The starting design is a nanobody that lies against a mostly helical face of a DUF309 domain-containing protein from Nautiliaceae.

Target: MNEFEKYKQYIINGQYFEAHEVLEEVWQELRKTDDEIQWAYKGLINAAVAMELKKRKRKEEVYKMVWGNFEKYRKFYELSEEIKKTAEFAEKYKPF

Starting nanobody: QVQLVESGGGLVRTGGSLRLSCAASGSPVVINTAKWYRQAPGLQREWIATIYFSGRVRYASSVEGRFTGSRENEETVYLYLNNLEPEDTAVYYCEVQTLQDNPDYWGQGTQVTVSS

Structure prediction before any mutation:
């Protein structure tokens, strides 16, 4: 099961922290490069964190801002069909 | 603009304790990962702890068991320094990776001085 399938499965299970972790591992290597795909990972990470912050009952202002980062990177989700579908999946879990 | 401020350093006797803080400020910001480093004069900067988004912490072997990292909230992390020794004397820095961008941010550091 690849990182996007794990991410989706973790989100289905309400394990938003774990969803963040699985993409974070890949993003840490990608951020050392000029590959634009790093921003797609950053966006999906922010979606999971926004879900987690709401689950932890943090201020709405904070998790709305974090979700805004997911929206900011929308153009990068077109870099692959798999990422595009993963972003569409994450949208269904918008925490507000 | 994200700004980091370390605080909580000071002069303490051997065996003493301090709590260091690293706070991100400016606009709403979420710390993804915070790392603590220290640097004594003339020496290389030494990694001592990483505090992850979950609150999980990894430590350098030199400080494990004596230092404890924790996350207070989305904008602030701590490093508790216990059983301090003169060898722990250094400027302590935090490095923060935020959720909204790629660059790492550094504070100016806070001095810890441990006397005999």

All structures and binding outcomes here are computed; none has been measured. Residues are numbered sequentially along each chain, with no antibody numbering scheme.

The binder's CDR3 makes backbone hydrogen bonds to the target's R31, K42, N46 and Y73, and its D104 forms a salt bridge with that same R31. In CDR1, N32 hydrogen bonds to the target's H20 and E24. From CDR2, F53 rests on the target's F17, H20 and V49, while framework residue E74 pairs with the target's R58.

Trial 1 substitutes P to N at position 103, in CDR3, and the model finds the result more likely to bind. Both residues only graze the target's R31, but the binder's neighbouring N102 now packs against and hydrogen bonds to the target's W27. Removing the rigid proline may let the loop settle closer. This becomes the running best.

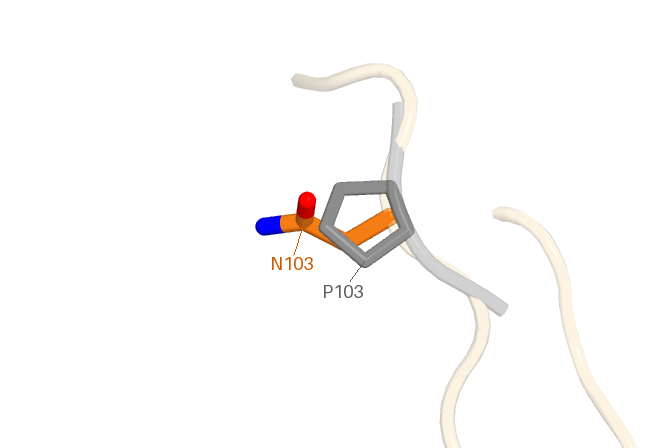
P to N at position 103, with the old side chain gray and the new one orange; target residues, blue in these close-ups, are too distant to appear. These views use one predicted model apiece and draw its polar contacts as dashes; the discussion ignores those that don't recur across predictions.

Trial 2 makes two CDR3 substitutions, L to F at position 99 and N to A at position 102. By the model, binding is about as likely as before. The phenylalanine keeps the target's V49, gives up V66 and reaches H20 and I45. The alanine still sits against the target's W27 and W39 but cannot make the side-chain hydrogen bonds to W27 and Q38. Elsewhere, the binder's Q97 gains a bond to the target's Q28, and its N32 loses the one to H20. Gains and losses may cancel, and the running best stands.

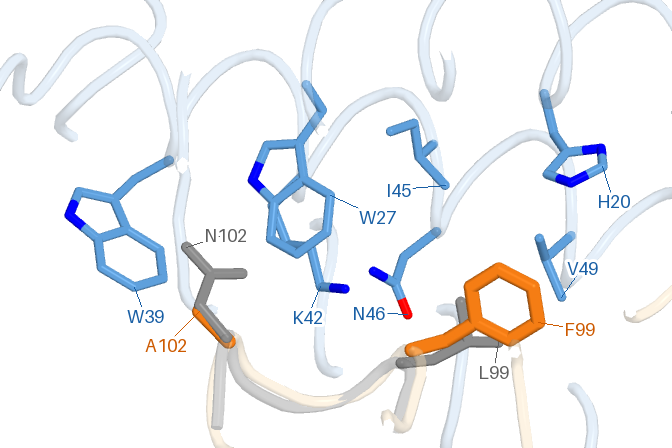
L to F at position 99 and N to A at position 102, with the target's H20, W27, W39, I45 and V49.

Trial 3 pairs S to P at position 54, in CDR2, with D to E at position 101, in CDR3. This design is far less likely to bind, according to the model, which cannot place it reliably. The serine lay against the target's F17, and the aspartate's backbone bonded to K42. Proline could distort CDR2, or the longer acid could disturb CDR3. Neither is kept.

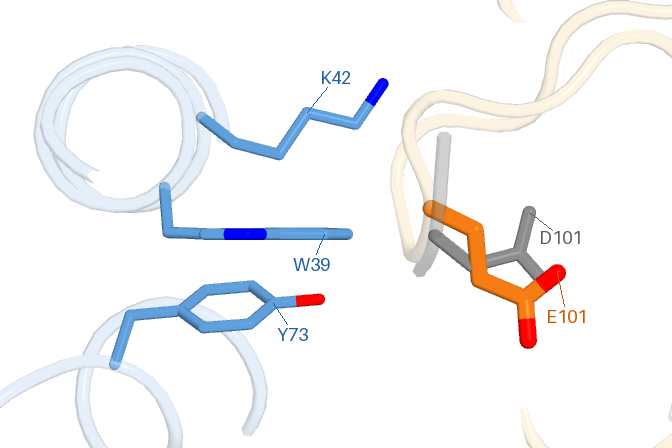
D to E at position 101, near the target's W39, K42 and Y73.

Trial 4 tries S to Y at position 54 alone, and the predicted likelihood of binding rises. Where serine touched the target's F17, tyrosine reaches L53 and R56, and the binder's F53 also picks up the target's L53. A broad ring suits leucine and the long arm of arginine, so the extra packing probably explains the gain. Y54 joins the running best.

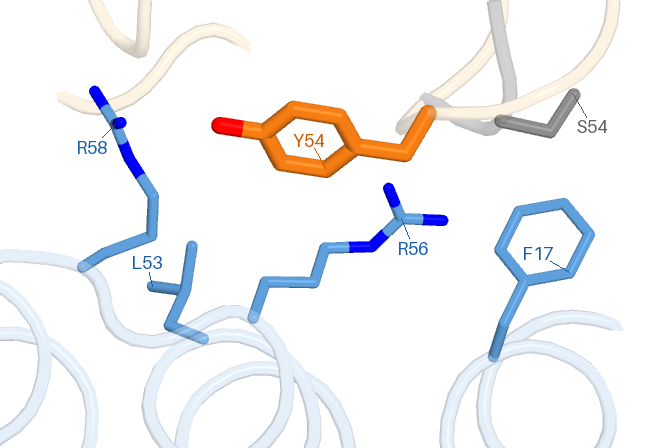
S to Y at position 54, with the target's F17, L53, R56 and R58.

In trial 5, CDR1 takes P to W at position 28 and V to W at position 30. The model rates binding far less likely and offers no dependable pose. The proline rested on the target's M65, and the valine skimmed V62, M65 and V66. Two tryptophans may be too bulky against this helix, and both are dropped.

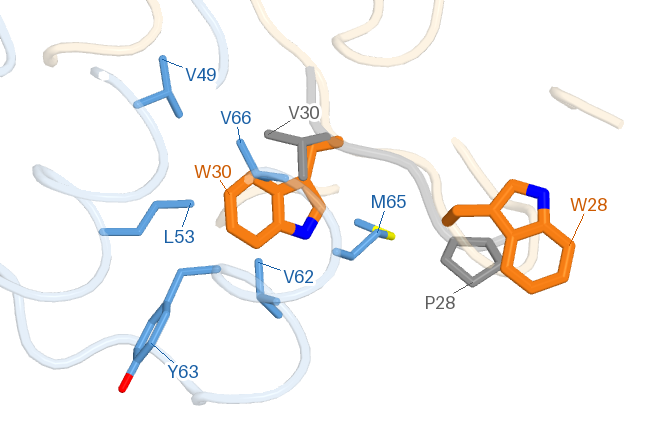
P to W at position 28 and V to W at position 30, laid onto the earlier design's pose beside the target's V62, M65 and V66.

Trial 6 substitutes Q to G at position 100 and D to G at position 101, leaving a design that is less likely to bind, by the model. The backbone bonds to the target's K72 and K42 survive, but the one to Y73 goes. The binder's N102 trades its bond to the target's W27 for another to R31, and its Y54 gains the target's E52. Adjacent glycines probably loosen a loop that needs to hold its backbone in place. The running best is unchanged.

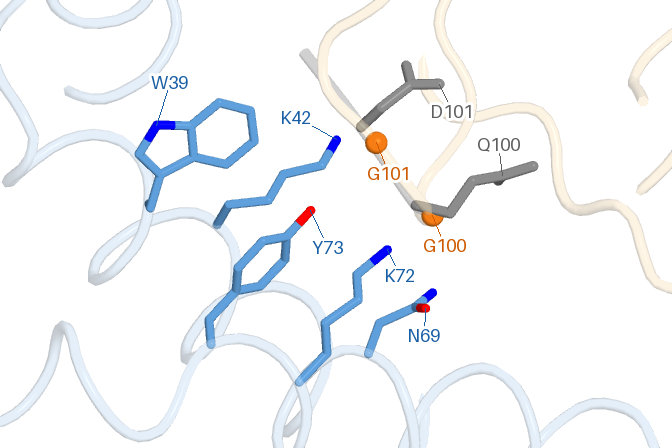
Q to G at position 100 and D to G at position 101, with the target's K42, K72 and Y73.

Trial 7 is F to N at position 53, in CDR2. Binding becomes less likely in the model. The phenylalanine covered the target's F17, H20, V49, E52 and L53, whereas asparagine only brushes the first three. A small polar group seems a poor cover for this largely nonpolar patch, so F53 stays.

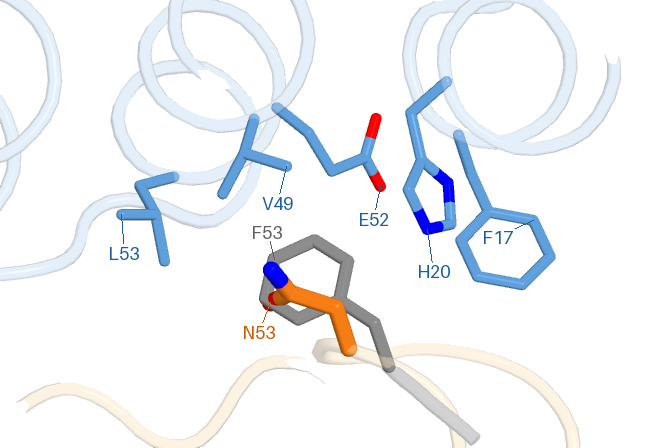
F to N at position 53, facing the target's F17, H20, V49, E52 and L53.

Trial 8 combines N to D at position 32 with D to L at position 104, and the model judges the pair far less likely to bind, with no trustworthy pose. The asparagine had hydrogen bonded to the target's H20 and E24, and aspartate would bring a negative charge up to that glutamate. Leucine, meanwhile, cannot form the salt bridge with the target's R31. Either could be costly, and neither is kept.

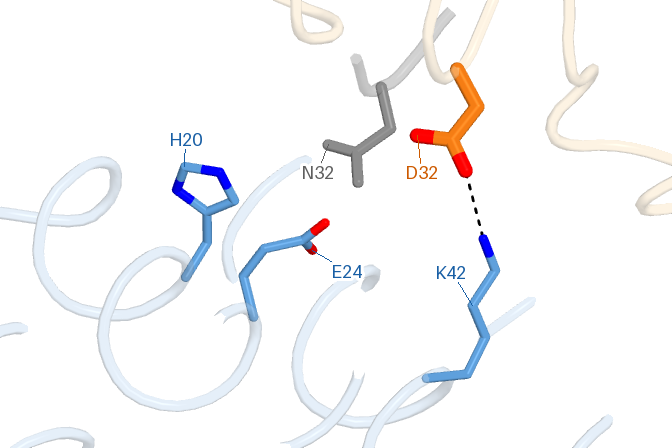
N to D at position 32, with the target's H20, E24 and K42.

Trial 9 puts V to W at position 29 together with N to L at position 32, both in CDR1. The computed chance of binding falls. Tryptophan hardly meets the target's M65, just like the valine. Leucine lies against the target's E24 and W27 but gives up the hydrogen bonds to H20 and E24. The binder's T33, R56 and L99 gain contacts with the target's E24, F17 and N46 respectively, yet these apparently do not compensate. The pair is set aside.

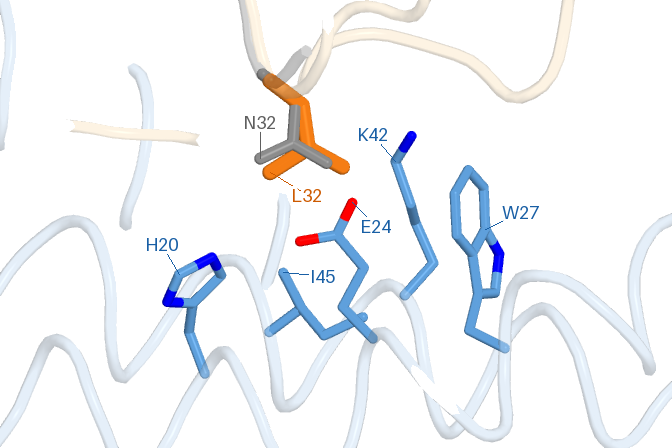
N to L at position 32, with the target's H20, E24 and W27.

Trial 10 makes P to F at position 28 and Y to G at position 54, which the model considers less likely to bind. The phenylalanine keeps the target's M65 and adds V62. Glycine loses the packing on the target's L53 and R56, leaving only faint contact with F17 and R56. Given trial 4, the missing tyrosine is the likelier cause, though the two are not separated. The running best holds.

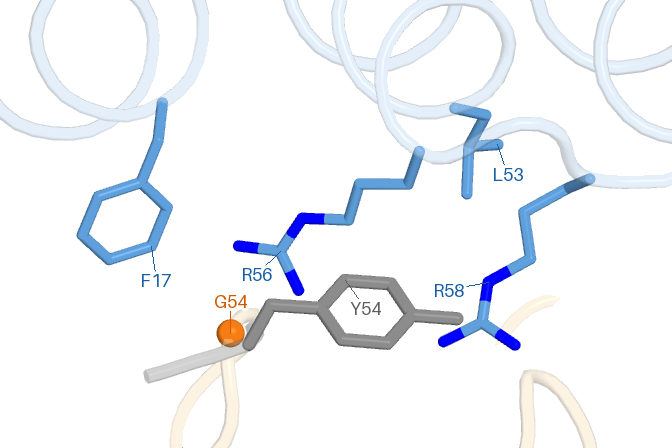
Y to G at position 54, beside the target's F17, L53 and R56.

Trial 11 joins T to M at position 33, in CDR1, with D to L at position 104. By the model, this variant is far less likely to bind, and its placement is uncertain. The threonine had only slight contact with the target's E24, while the aspartate paired with R31. Trial 8 shared this leucine and this outcome, which points toward the salt bridge without isolating it. Both substitutions are discarded.

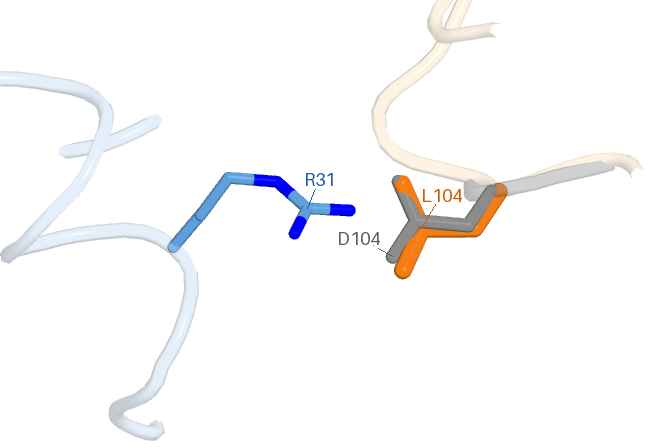
D to L at position 104, next to the target's R31.

Trial 12 substitutes N to Q at position 32 and Y to K at position 54, and predicted binding is less likely. The longer glutamine keeps a bond to the target's E24, swaps H20 for K42 and packs on E24 and W27. The binder's T33 and L99 gain the same contacts as in trial 9. Lysine touches the target's F17 instead of L53 and R56, and its positive charge may be unwelcome near that arginine. Neither change is carried forward.

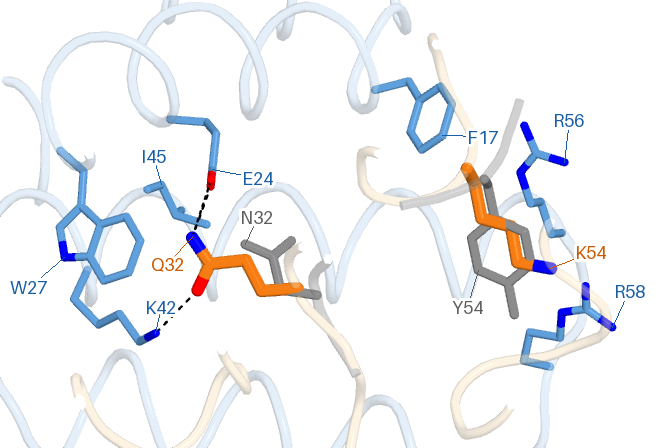
N to Q at position 32 and Y to K at position 54, with the target's F17, E24, W27, K42 and R56.

With N to T at position 102 and D to E at position 104, trial 13 comes out less likely to bind in the model. Threonine keeps the packing on the target's W27 and W39 but loses the hydrogen bonds to W27 and Q38. Glutamate preserves the salt bridge with the target's R31. Alanine lost the same bonds in trial 2 without a net penalty, so the branched threonine or the longer acid may simply fit less well. The running best remains.

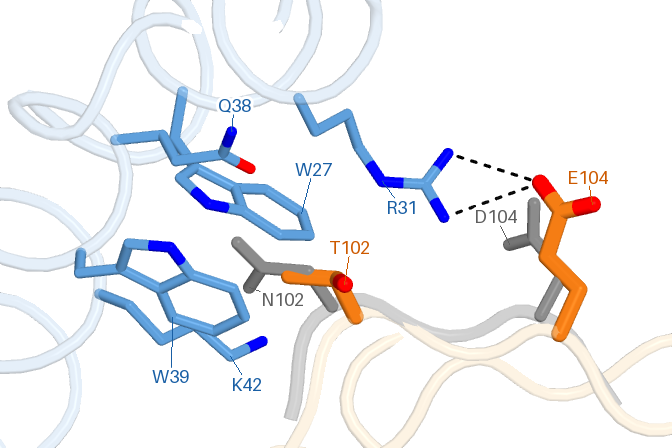
N to T at position 102 and D to E at position 104, with the target's W27, R31, Q38 and W39.

Trial 14 returns to L to F at position 99 and N to A at position 102, now with Y54 present. The model finds this design more likely to bind. Phenylalanine again trades the target's V66 for H20 and I45, and here its backbone bonds to K42 as well as N46. Alanine again gives up the side-chain bonds while staying against the target's W27 and W39. Unlike in trial 2, the binder's N32 loses no bond. The tyrosine may shift the seating enough to suit the pair, which enters the running best.

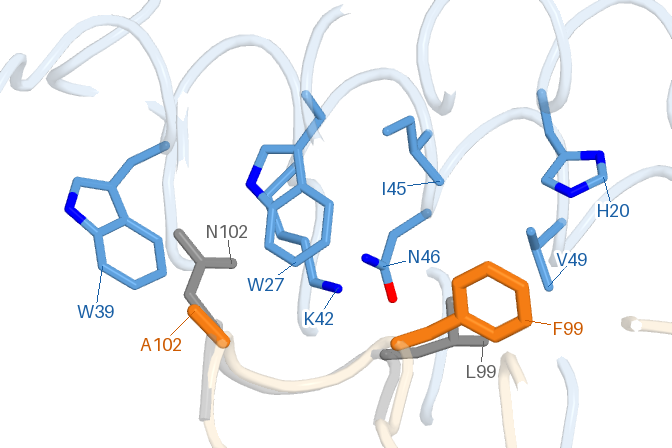
L to F at position 99 and N to A at position 102, among the target's H20, W27, W39, K42, I45, N46 and V49.

Trial 15 makes V to T at position 57, in CDR2, and T to I at position 98, in CDR3. Binding is more likely, by the model. Position 57 has no lasting target contact either way, and position 98 keeps its backbone bond to the target's K42. The binder's Y54 gains the target's F17, and its Q97 exchanges packing on W27 for a bond to Q28. These contacts do not clearly explain the gain. Both substitutions are carried forward.

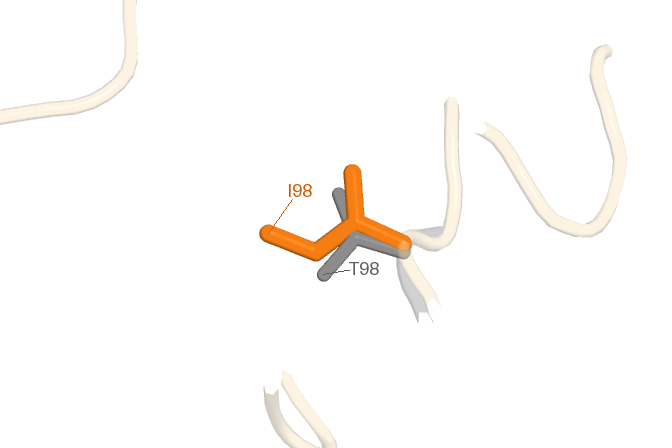
T to I at position 98, with no target residue near enough to draw.

Trial 16 combines Y to S at position 54 with F to W at position 99, and the model makes binding far less likely, reaching no reliable pose. The tyrosine lay on the target's F17 and R56, and the phenylalanine on H20, I45 and V49. Earlier designs docked with serine at 54, so crowding by tryptophan is plausible, perhaps compounded by the lost tyrosine. The pair is dropped.

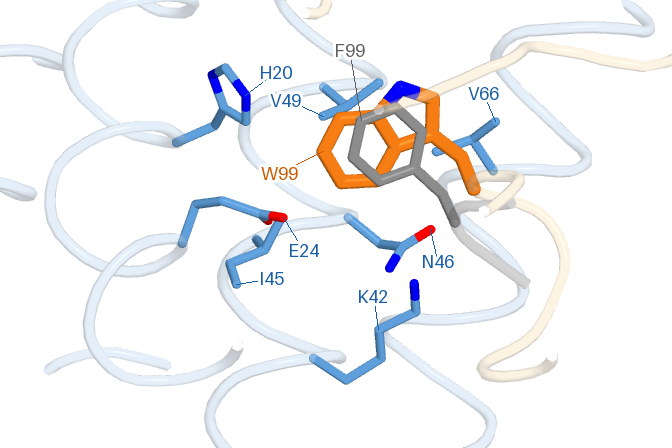
F to W at position 99, surrounded by the target's H20, K42, I45, N46 and V49.

Trial 17 is F to V at position 53. The design is far less likely to bind, by the model, and has no convincing pose. The ring had spanned the target's F17, H20 and V49. Valine is nonpolar but short and branched, so together with trial 7 this suggests that the site needs the ring's size and shape. F53 is retained.

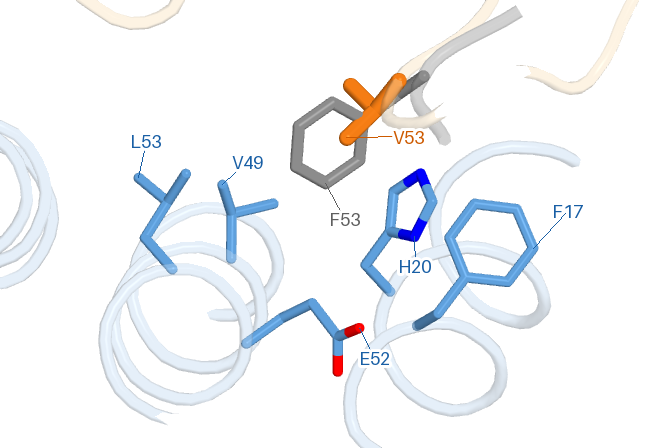
F to V at position 53, with the target's F17, H20 and V49.

The best design overall comes from trial 15 and carries Y54, T57, I98, F99, A102 and N103. The model places it confidently and rates it far more likely to bind than the start.

Final nanobody: QVQLVESGGGLVRTGGSLRLSCAASGSPVVINTAKWYRQAPGLQREWIATIYFYGRTRYASSVEGRFTGSRENEETVYLYLNNLEPEDTAVYYCEVQIFQDANDYWGQGTQVTVSS

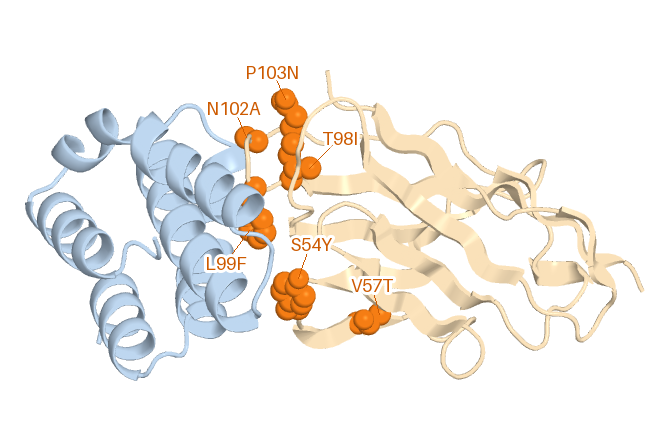
The final complex, with the target pale blue, the binder pale orange and the side chains that differ from the start as orange spheres.

For this target, the predictions favor aromatic cover over the patch formed by its F17, H20, I45 and V49 and out toward R56. That means phenylalanine at binder position 53, tyrosine at 54 and, alongside that tyrosine, phenylalanine at 99 paired with a small alanine at 102 against the target's W27 and W39. They also favor a CDR3 whose backbone can bond to the target's R31, K42, N46, K72 and Y73, with asparagine preferred to proline at 103. Around this core, the best design keeps N32 facing the target's E24, D104 facing R31, and the untested E74 facing R58.

The clearest thing to avoid is a smaller side chain at binder position 53. On the weaker evidence of paired substitutions, the predictions also disfavor replacing Y54 or N32, removing the charge at 104, putting glycines at 100 and 101, and placing tryptophan in CDR1 or at 99.